# Antibody recognition of an acidic surface on a YcgL domain

The site on the YcgL domain-containing protein I596_163, from Xanthomonadales, posed a mixed chemical problem. Acidic side chains, which are costly to remove from water, lay among aromatic and aliphatic ones and beside exposed backbone groups. An antibody Fv had to accommodate all of these within one footprint. Every structure and binding outcome described here was predicted by computation rather than measured.

Target sequence: MDCFVYKSVRKNDTYIFLRDEEGFDVLPAPLAEQLGELAFVIALQLSPERKLAREDVNVVMRNLHEQGFHLQLPLPDDSFMMGPS

Starting Fv: VH: EVQLVESGGGLIQPGGSLRLSCVVSGFTISRRSVSWIRQAPGKGLEWVSVIQARGNKNYADSVKGRFTISRDSSQNTLYLQMNSLRAEDTAVYYCARPGRKFDAWGQGTLVTVSS VL: DIQMTQSPSPLSASVGDRVTITCQASQDISKFLNWYQQKPGKAPKLLIHDAKTLQAGVPSRFSGSGSGTDFTFTISSLQPEDIATYYCQQRTTHPLTFGGGTKVEIK

Computed backbone of the complex, before any changes:
Amino acid sequence: MDCFVYKSVRKNDTYIFLRDEEGFDVLPAPLAEQLGELAFVIALQLSPERKLAREDVNVVMRNLHEQGFHLQLPLPDDSFMMGPS
Amino acid sequence: EVQLVESGGGLIQPGGSLRLSCVVSGFTISRRSVSWIRQAPGKGLEWVSVIQARGNKNYADSVKGRFTISRDSSQNTLYLQMNSLRAEDTAVYYCARPGRKFDAWGQGTLVTVSS
Amino acid sequence: DIQMTQSPSPLSASVGDRVTITCQASQDISKFLNWYQQKPGKAPKLLIHDAKTLQAGVPSRFSGSGSGTDFTFTISSLQPEDIATYYCQQRTTHPLTFGGGTKVEIK
């Protein structure tokens, strides 16, 4: 499954994963407004064997299949959140 | 039908400035990433700059601080402002939307930087 | 930036020969590699996207293979109209980078 990852310039440590490259029309309008400018990060192939830093790959793949996008928010932990890596 | 038409190329002295234009039809320029890609005479293809669908801009290191990409959504037009031109900037400049399925390139416009 | 190394360059072959061009990426780009054909005085034309998928209207003598870092472009039987320079291009991340090109000539 192909995946296209974008980072919000405005919202800290916030990523949107898309099924379709530049397919931003699938985003609910309120979400698209909150995300603002988006910078392309990377194109990936996802599989059940692929490990993602913060997300369960199967949850990401399900969201991409069902709605065309997956939103990755900053971790809710009270620990210091690290920048993208 | 998708069409990209570049203009604004010409002969300029080193240190001079030019503005390239690319008029787009067949898609909305603000909904797709559109790039400038150049090719020096007898050389390969070199990416120069991109403006992404959601507005983010990037530049090759060789042109940072000298070139500025922009667009005018009301005219469906992409621009490249080129300042402090050097001999090594001599190339055909393509306006392009390199894609998977829907790939599109203009015919190119020649920029020659020479005394 | 991801460097794309293309070989051979140049290449001379006879009509009917099998032509093979290789492209190596400096890091894993999965399948996200394009092959372009450029004839003199013309803009590049996309032949193959995602390493292996032919664009509509592209003759079946053209094919691509590979994933990760090593990719191959093949013309199964070279035709006179295939005289051109061929470029690989990665599209996994920005900047989109090209190989140095392979000029294919008929000998």

Binder residues carry the prefix HC (heavy chain) or LC (light chain), and unprefixed residues belong to the target. Numbering is sequential along each chain and follows no antibody scheme.

## CDR-H2 and the light-chain loops

In the HC R54F variant, the predicted interaction with the target was weaker than in the starting design, which remained the current lead. The arginine, in CDR-H2, had rested against F24 and L38 while hydrogen bonding to the backbone of A32 and G36. Phenylalanine kept the nonpolar contacts and reached E37, but its ring could not donate those bonds, which probably explained the loss.

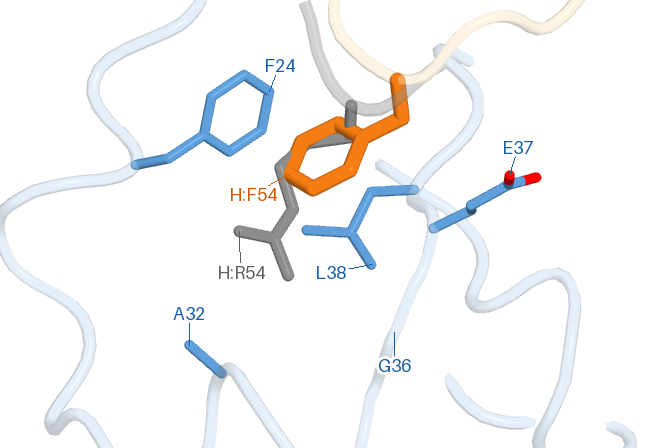
HC R54F beside target F24, A32, G36 and L38, with the old side chain in gray, the new one in orange and target residues in blue. Only one of the repeated predictions is pictured each time, with dashes for its possible hydrogen bonds; a bond that most other predictions lack is treated as absent in the text.

When LC S30A and LC T92G were introduced, predicted binding stayed about the same, and neither swap was kept. Alanine in CDR-L1 still touched Q45. Glycine in CDR-L3 lost the threonine side-chain hydrogen bond to A43 but retained the bond between the backbones, suggesting that the hydroxyl contributed little.

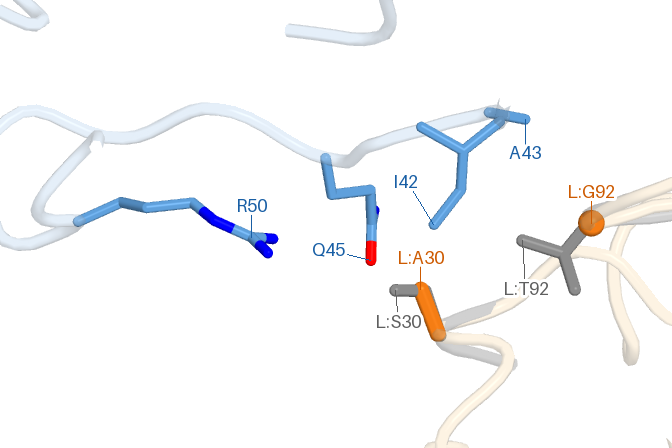
LC T92G and LC S30A near target I42, A43, Q45 and R50.

Modelled binding by the design carrying HC Q52V and HC G55Y trailed that of the current lead. The glutamine had covered A39 and F40 and bonded to the F40 backbone, whereas valine met F24 instead. Tyrosine added contacts with F24, E37 and L38, but neighbouring HC R54 lost its hold on G36 and L38. The new packing apparently did not repay the lost interactions.

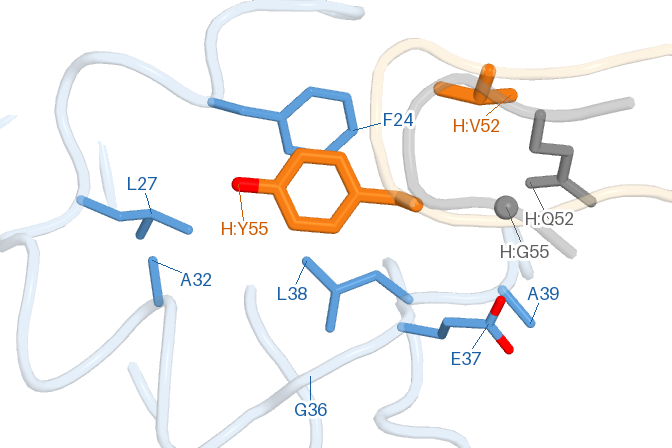
HC Q52V and HC G55Y among target F24, G36, E37, L38 and A39.

With HC R54Y and LC F32H, the modelled complex seemed far more loosely bound. No reliable binding arrangement emerged, so the new contacts could not be assessed. The swaps removed both the backbone-binding arginine and a CDR-L1 phenyl ring that had spanned D2, F4, A43, L44 and Q45, and their effects could not be separated.

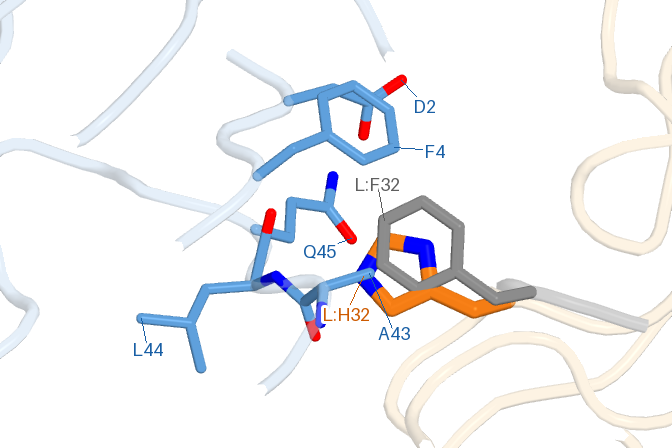
LC F32H with target D2, F4, A43, L44 and Q45.

## CDR-L3 and CDR-H2 along the target strand

In the LC T92I variant, the computed interaction was strengthened, and this design became the current lead. Isoleucine gave up the hydroxyl bond to A43, preserved the backbone pairing and settled against I42 and A43. Since glycine had also been tolerated here, the gain most plausibly came from added hydrophobic contact at a position with little need for a polar side chain.

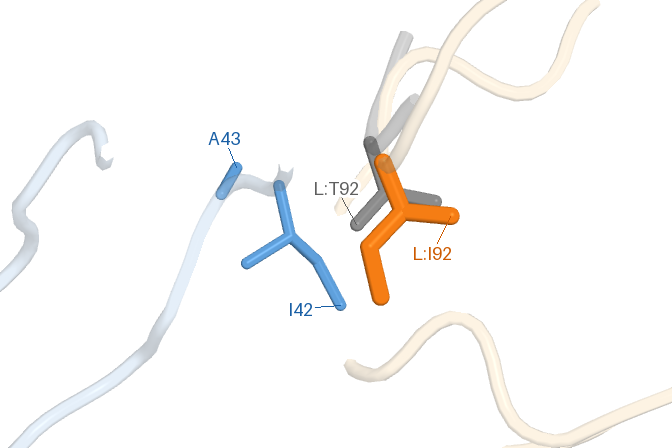
LC T92I beside target I42 and A43.

When LC H94L was introduced, expected binding stayed about the same, and the swap was not carried forward. Histidine and leucine both lay against F40, so this CDR-L3 contact did not appear to require an aromatic ring.

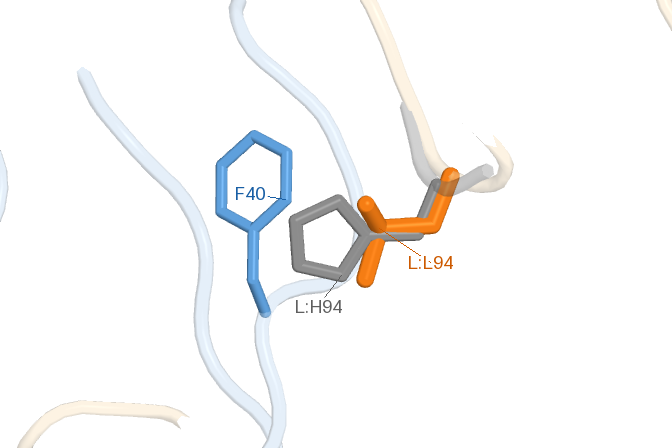
LC H94L beside target F40.

Predicted binding by the design with HC N56Y and LC H94Y surpassed that of the current lead, and both swaps were kept. HC Y56 gave up the asparagine side-chain bond to E37 but extended to V9 while still covering E37 and A39. LC Y94 continued to meet F40, and HC R97 in CDR-H3 gained a salt bridge with E22. Broader nonpolar coverage and the new ion pair could both have helped, although neither swap was tested alone.

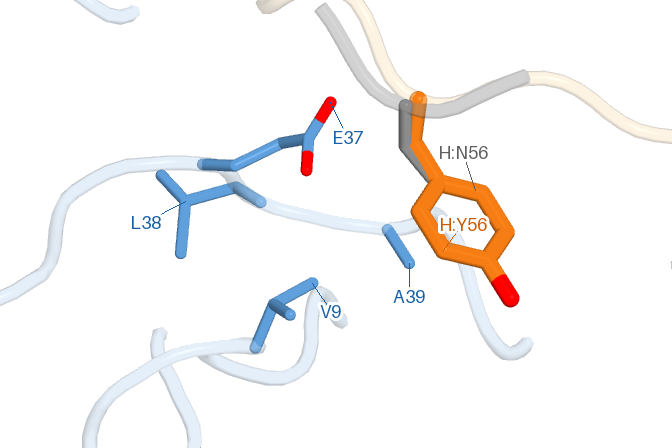
HC N56Y near target V9, E37, L38 and A39.

## The patches around the target's phenylalanines

With HC R54Y and LC F32I, the predicted complex seemed more loosely bound. Tyrosine, like phenylalanine before it, contacted F24, E37 and L38 without bonding to A32 or G36. Isoleucine reached only A43, where the ring had also covered D2, L44 and Q45, and LC K31 lost its salt bridge with D2. Either change could have been responsible.

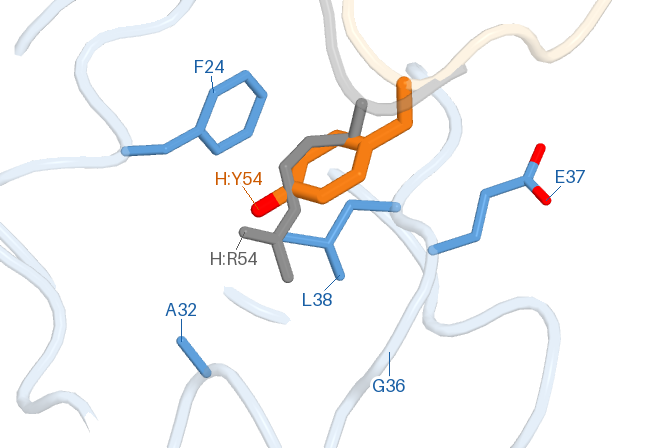
HC R54Y among target F24, A32, G36, E37 and L38.

In the design combining HC R54N, HC G55Q and LC F32G, the predicted interaction was greatly weakened. The antibody could not be placed on the target with confidence. Asparagine lacks the reach of arginine and glycine offers no side chain in place of a ring, but these remained chemical inferences without contacts to support them.

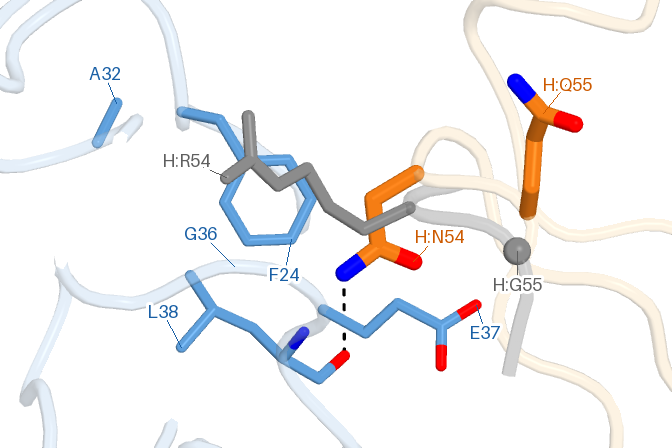
HC R54N and HC G55Q with target F24, A32, G36, E37 and L38.

When HC S33H, HC G55P and LC F32W were introduced, modelled binding improved, and all three entered the current lead. In CDR-H1, histidine kept the backbone bond to E22, exchanged the serine side-chain bond for one to Y6, and nestled against Y6, E22 and F24. Proline met E37, which glycine had only grazed, and the larger tryptophan ring brought F4 back into its patch. HC R32 also gained a salt bridge with E22. The swaps seemed to fill the interface more completely, though the credit could not be divided.

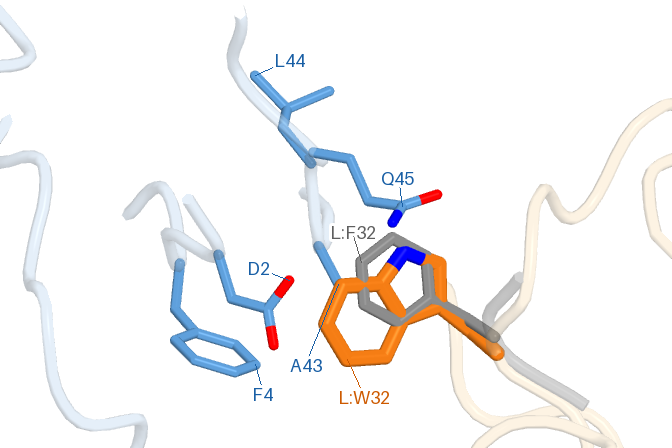
LC F32W beside target D2, F4, A43, L44 and Q45.

## The acidic side chains and their neighbours

Computed binding by the design with HC R31K, HC Y56W and LC K31E fell far behind that of the current lead. HC position 31 remained marginal to the interface. Tryptophan left V9 for L38 and F40, and HC H33 lost Y6 and F24. The glutamate removed a salt bridge with D2 and added negative charge where LC D50 already lay near that aspartate, making electrostatics a likely contributor.

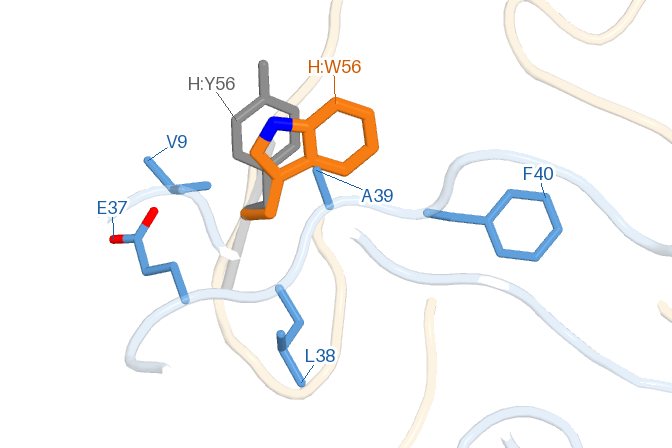
HC Y56W near target V9, L38, A39 and F40.

With LC S30Y, LC R91G and LC I92M, the modelled complex seemed much more loosely bound. Tyrosine gained contacts with L44 and R50, and methionine kept I42 and the backbone bond to A43. Glycine, however, abolished the LC R91 salt bridge with E21. HC R100 switched from D2 to E21, and HC R97 lost E22, suggesting that a disrupted charge network outweighed the added surface.

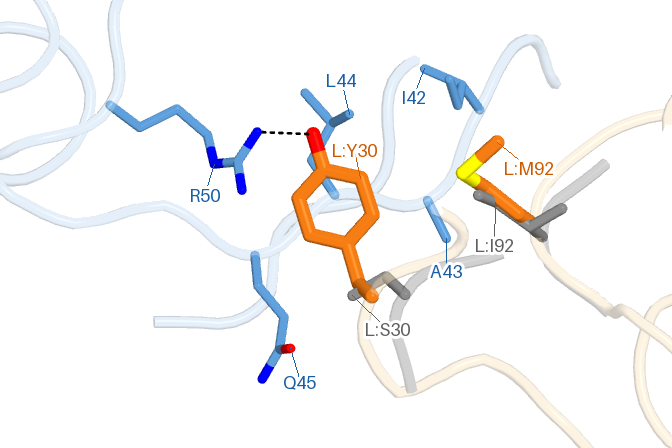
LC I92M and LC S30Y near target I42, A43, L44, Q45 and R50.

In the design carrying HC P55H, HC R100A and LC W32H, the predicted interaction was weakened. HC H55 still met E37, but alanine lost the CDR-H3 arginine's salt bridge with D2 and its contact with F4. LC H32 touched only A43. The D2 and F4 patch was thus uncovered by both chains at once, a plausible cause, although HC R54 also lost contacts.

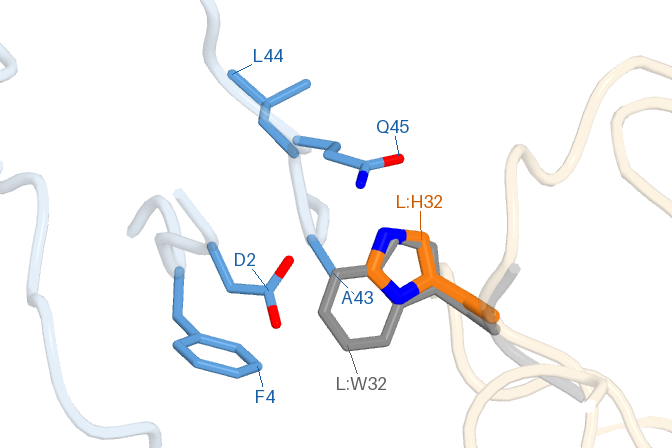
LC W32H with target D2, F4, A43, L44 and Q45.

When HC P55K was introduced alone, computed binding stayed about the same, and proline was retained. Lysine lay against E37 without forming a salt bridge, so proximity to an acid brought no evident benefit. HC R54 lost its packing with A32 and its backbone pairing with L38, apparently at little cost.

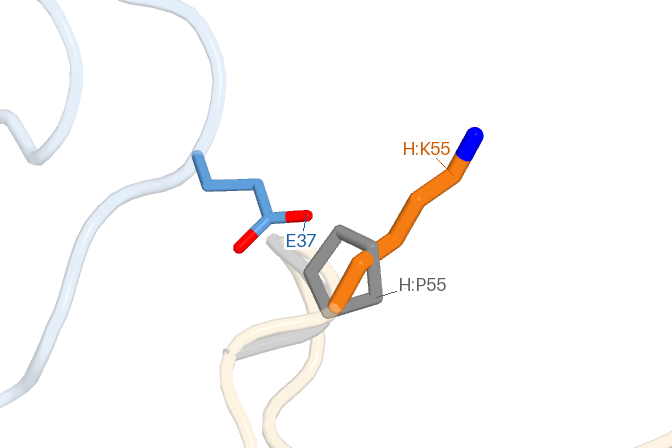
HC P55K beside target E37.

## CDR-H1, CDR-H2 and the adjoining CDR-L3

Predicted binding by the design with HC Q52E and HC Y56R trailed that of the current lead by a wide margin. No dependable complex was obtained, leaving the cause uncertain. Glutamate would have lacked the amide donor of the glutamine that bonded to the F40 backbone, and would have brought negative charge to an acidic target. Arginine would have placed a charge where tyrosine had covered the nonpolar V9 and A39.

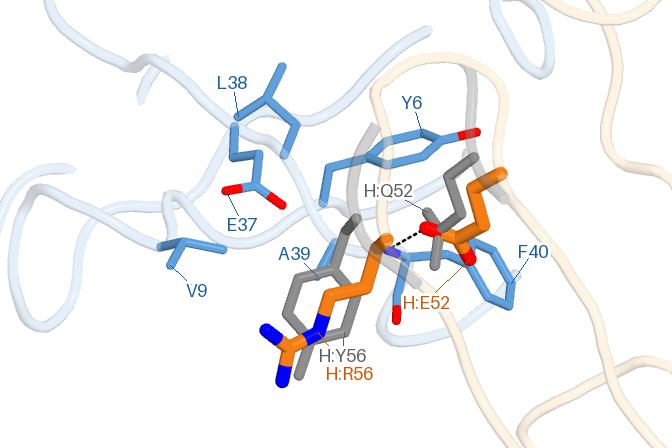
HC Y56R and HC Q52E with target Y6, V9, E37, A39 and F40.

With HC A53K and LC R91N, the computed complex seemed more loosely bound. Lysine kept the alanine's contact with F24 and reached E22, but HC R32 lost its salt bridge there and HC H33 its bond to Y6. Asparagine surrendered the salt bridge with E21, which HC R100 again took up. That substitute pairing had rescued neither design lacking LC R91.

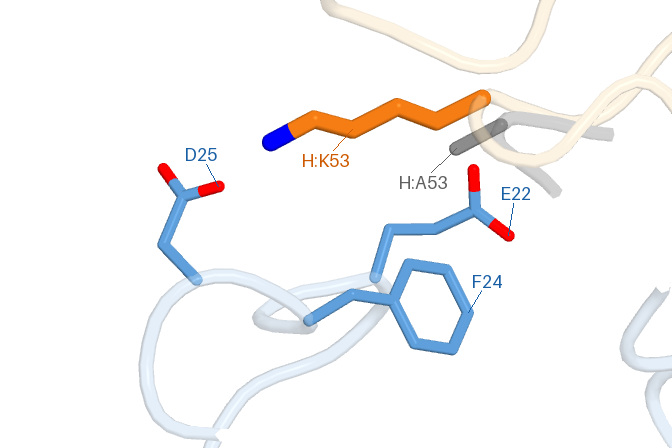
HC A53K near target E22, F24 and D25.

In the design combining HC Q52S, HC Y56W and LC T93N, the modelled interaction was sharply weakened. Serine lost the glutamine's bond to the F40 backbone, and asparagine lost the threonine's bond to the V41 backbone. Tryptophan spread across E37 to F40 but again left V9. Releasing adjacent backbone groups was probably costly, though the tryptophan, present in another large loss, could not be excluded.

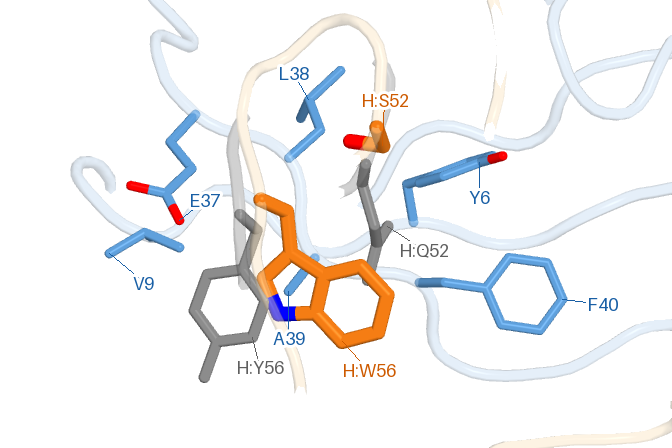
HC Y56W and HC Q52S near target V9, E37, L38, A39 and F40.

When HC H33L was introduced, predicted binding weakened. Leucine touched only E22, giving up the hydrogen bonds to Y6 and E22 and the contacts with the aromatic rings, while HC R32 lost its salt bridge. This isolated swap suggested that the site suited a flat side chain able to hydrogen bond better than an aliphatic one of similar size.

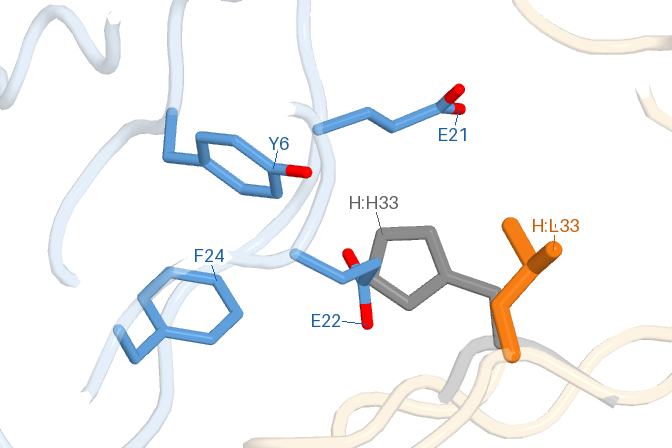
HC H33L among target Y6, E21, E22 and F24.

## The interface as a whole

The best design carried HC S33H, HC G55P and HC N56Y together with LC F32W, LC T92I and LC H94Y. It was predicted to bind far better than the starting Fv, and its interface was modelled with confidence.

Final Fv: VH: EVQLVESGGGLIQPGGSLRLSCVVSGFTISRRHVSWIRQAPGKGLEWVSVIQARPYKNYADSVKGRFTISRDSSQNTLYLQMNSLRAEDTAVYYCARPGRKFDAWGQGTLVTVSS VL: DIQMTQSPSPLSASVGDRVTITCQASQDISKWLNWYQQKPGKAPKLLIHDAKTLQAGVPSRFSGSGSGTDFTFTISSLQPEDIATYYCQQRITYPLTFGGGTKVEIK

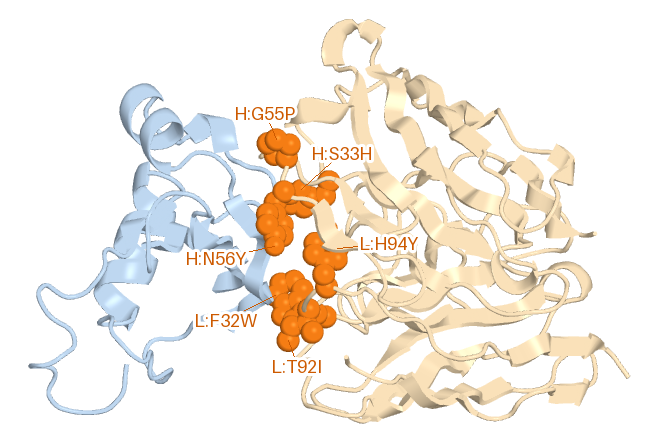
The whole final complex, with the target in pale blue, the binder in pale orange and side chains that differ from the start as orange spheres.

The predictions favored a binder that met the target's acids with well-placed positive charges: HC R100 and LC K31 at D2, LC R91 at E21, and HC R32 and HC R97 at E22. They also favored side chains that bonded to exposed backbone, namely HC R54 at A32 and G36, HC Q52 at F40 and LC T93 at V41. Around these, the preferred packing came from histidine at HC 33, isoleucine at LC 92, a large aromatic ring at LC 32 and tyrosine at HC 56. Single swaps supported the choices at HC 33, HC 54 and LC 92, whereas the others rested on combined swaps or on contacts alone.

LC 30, LC 94 and HC 55 each tolerated some variation. The changes to avoid, on these predictions, were replacing HC R54 with an aromatic residue, shrinking LC 32, removing salt-bridging side chains and adding acidic ones. Extra bulk tended to accompany better predicted binding only when the salt bridges and the main bonds to the target's backbone were left in place.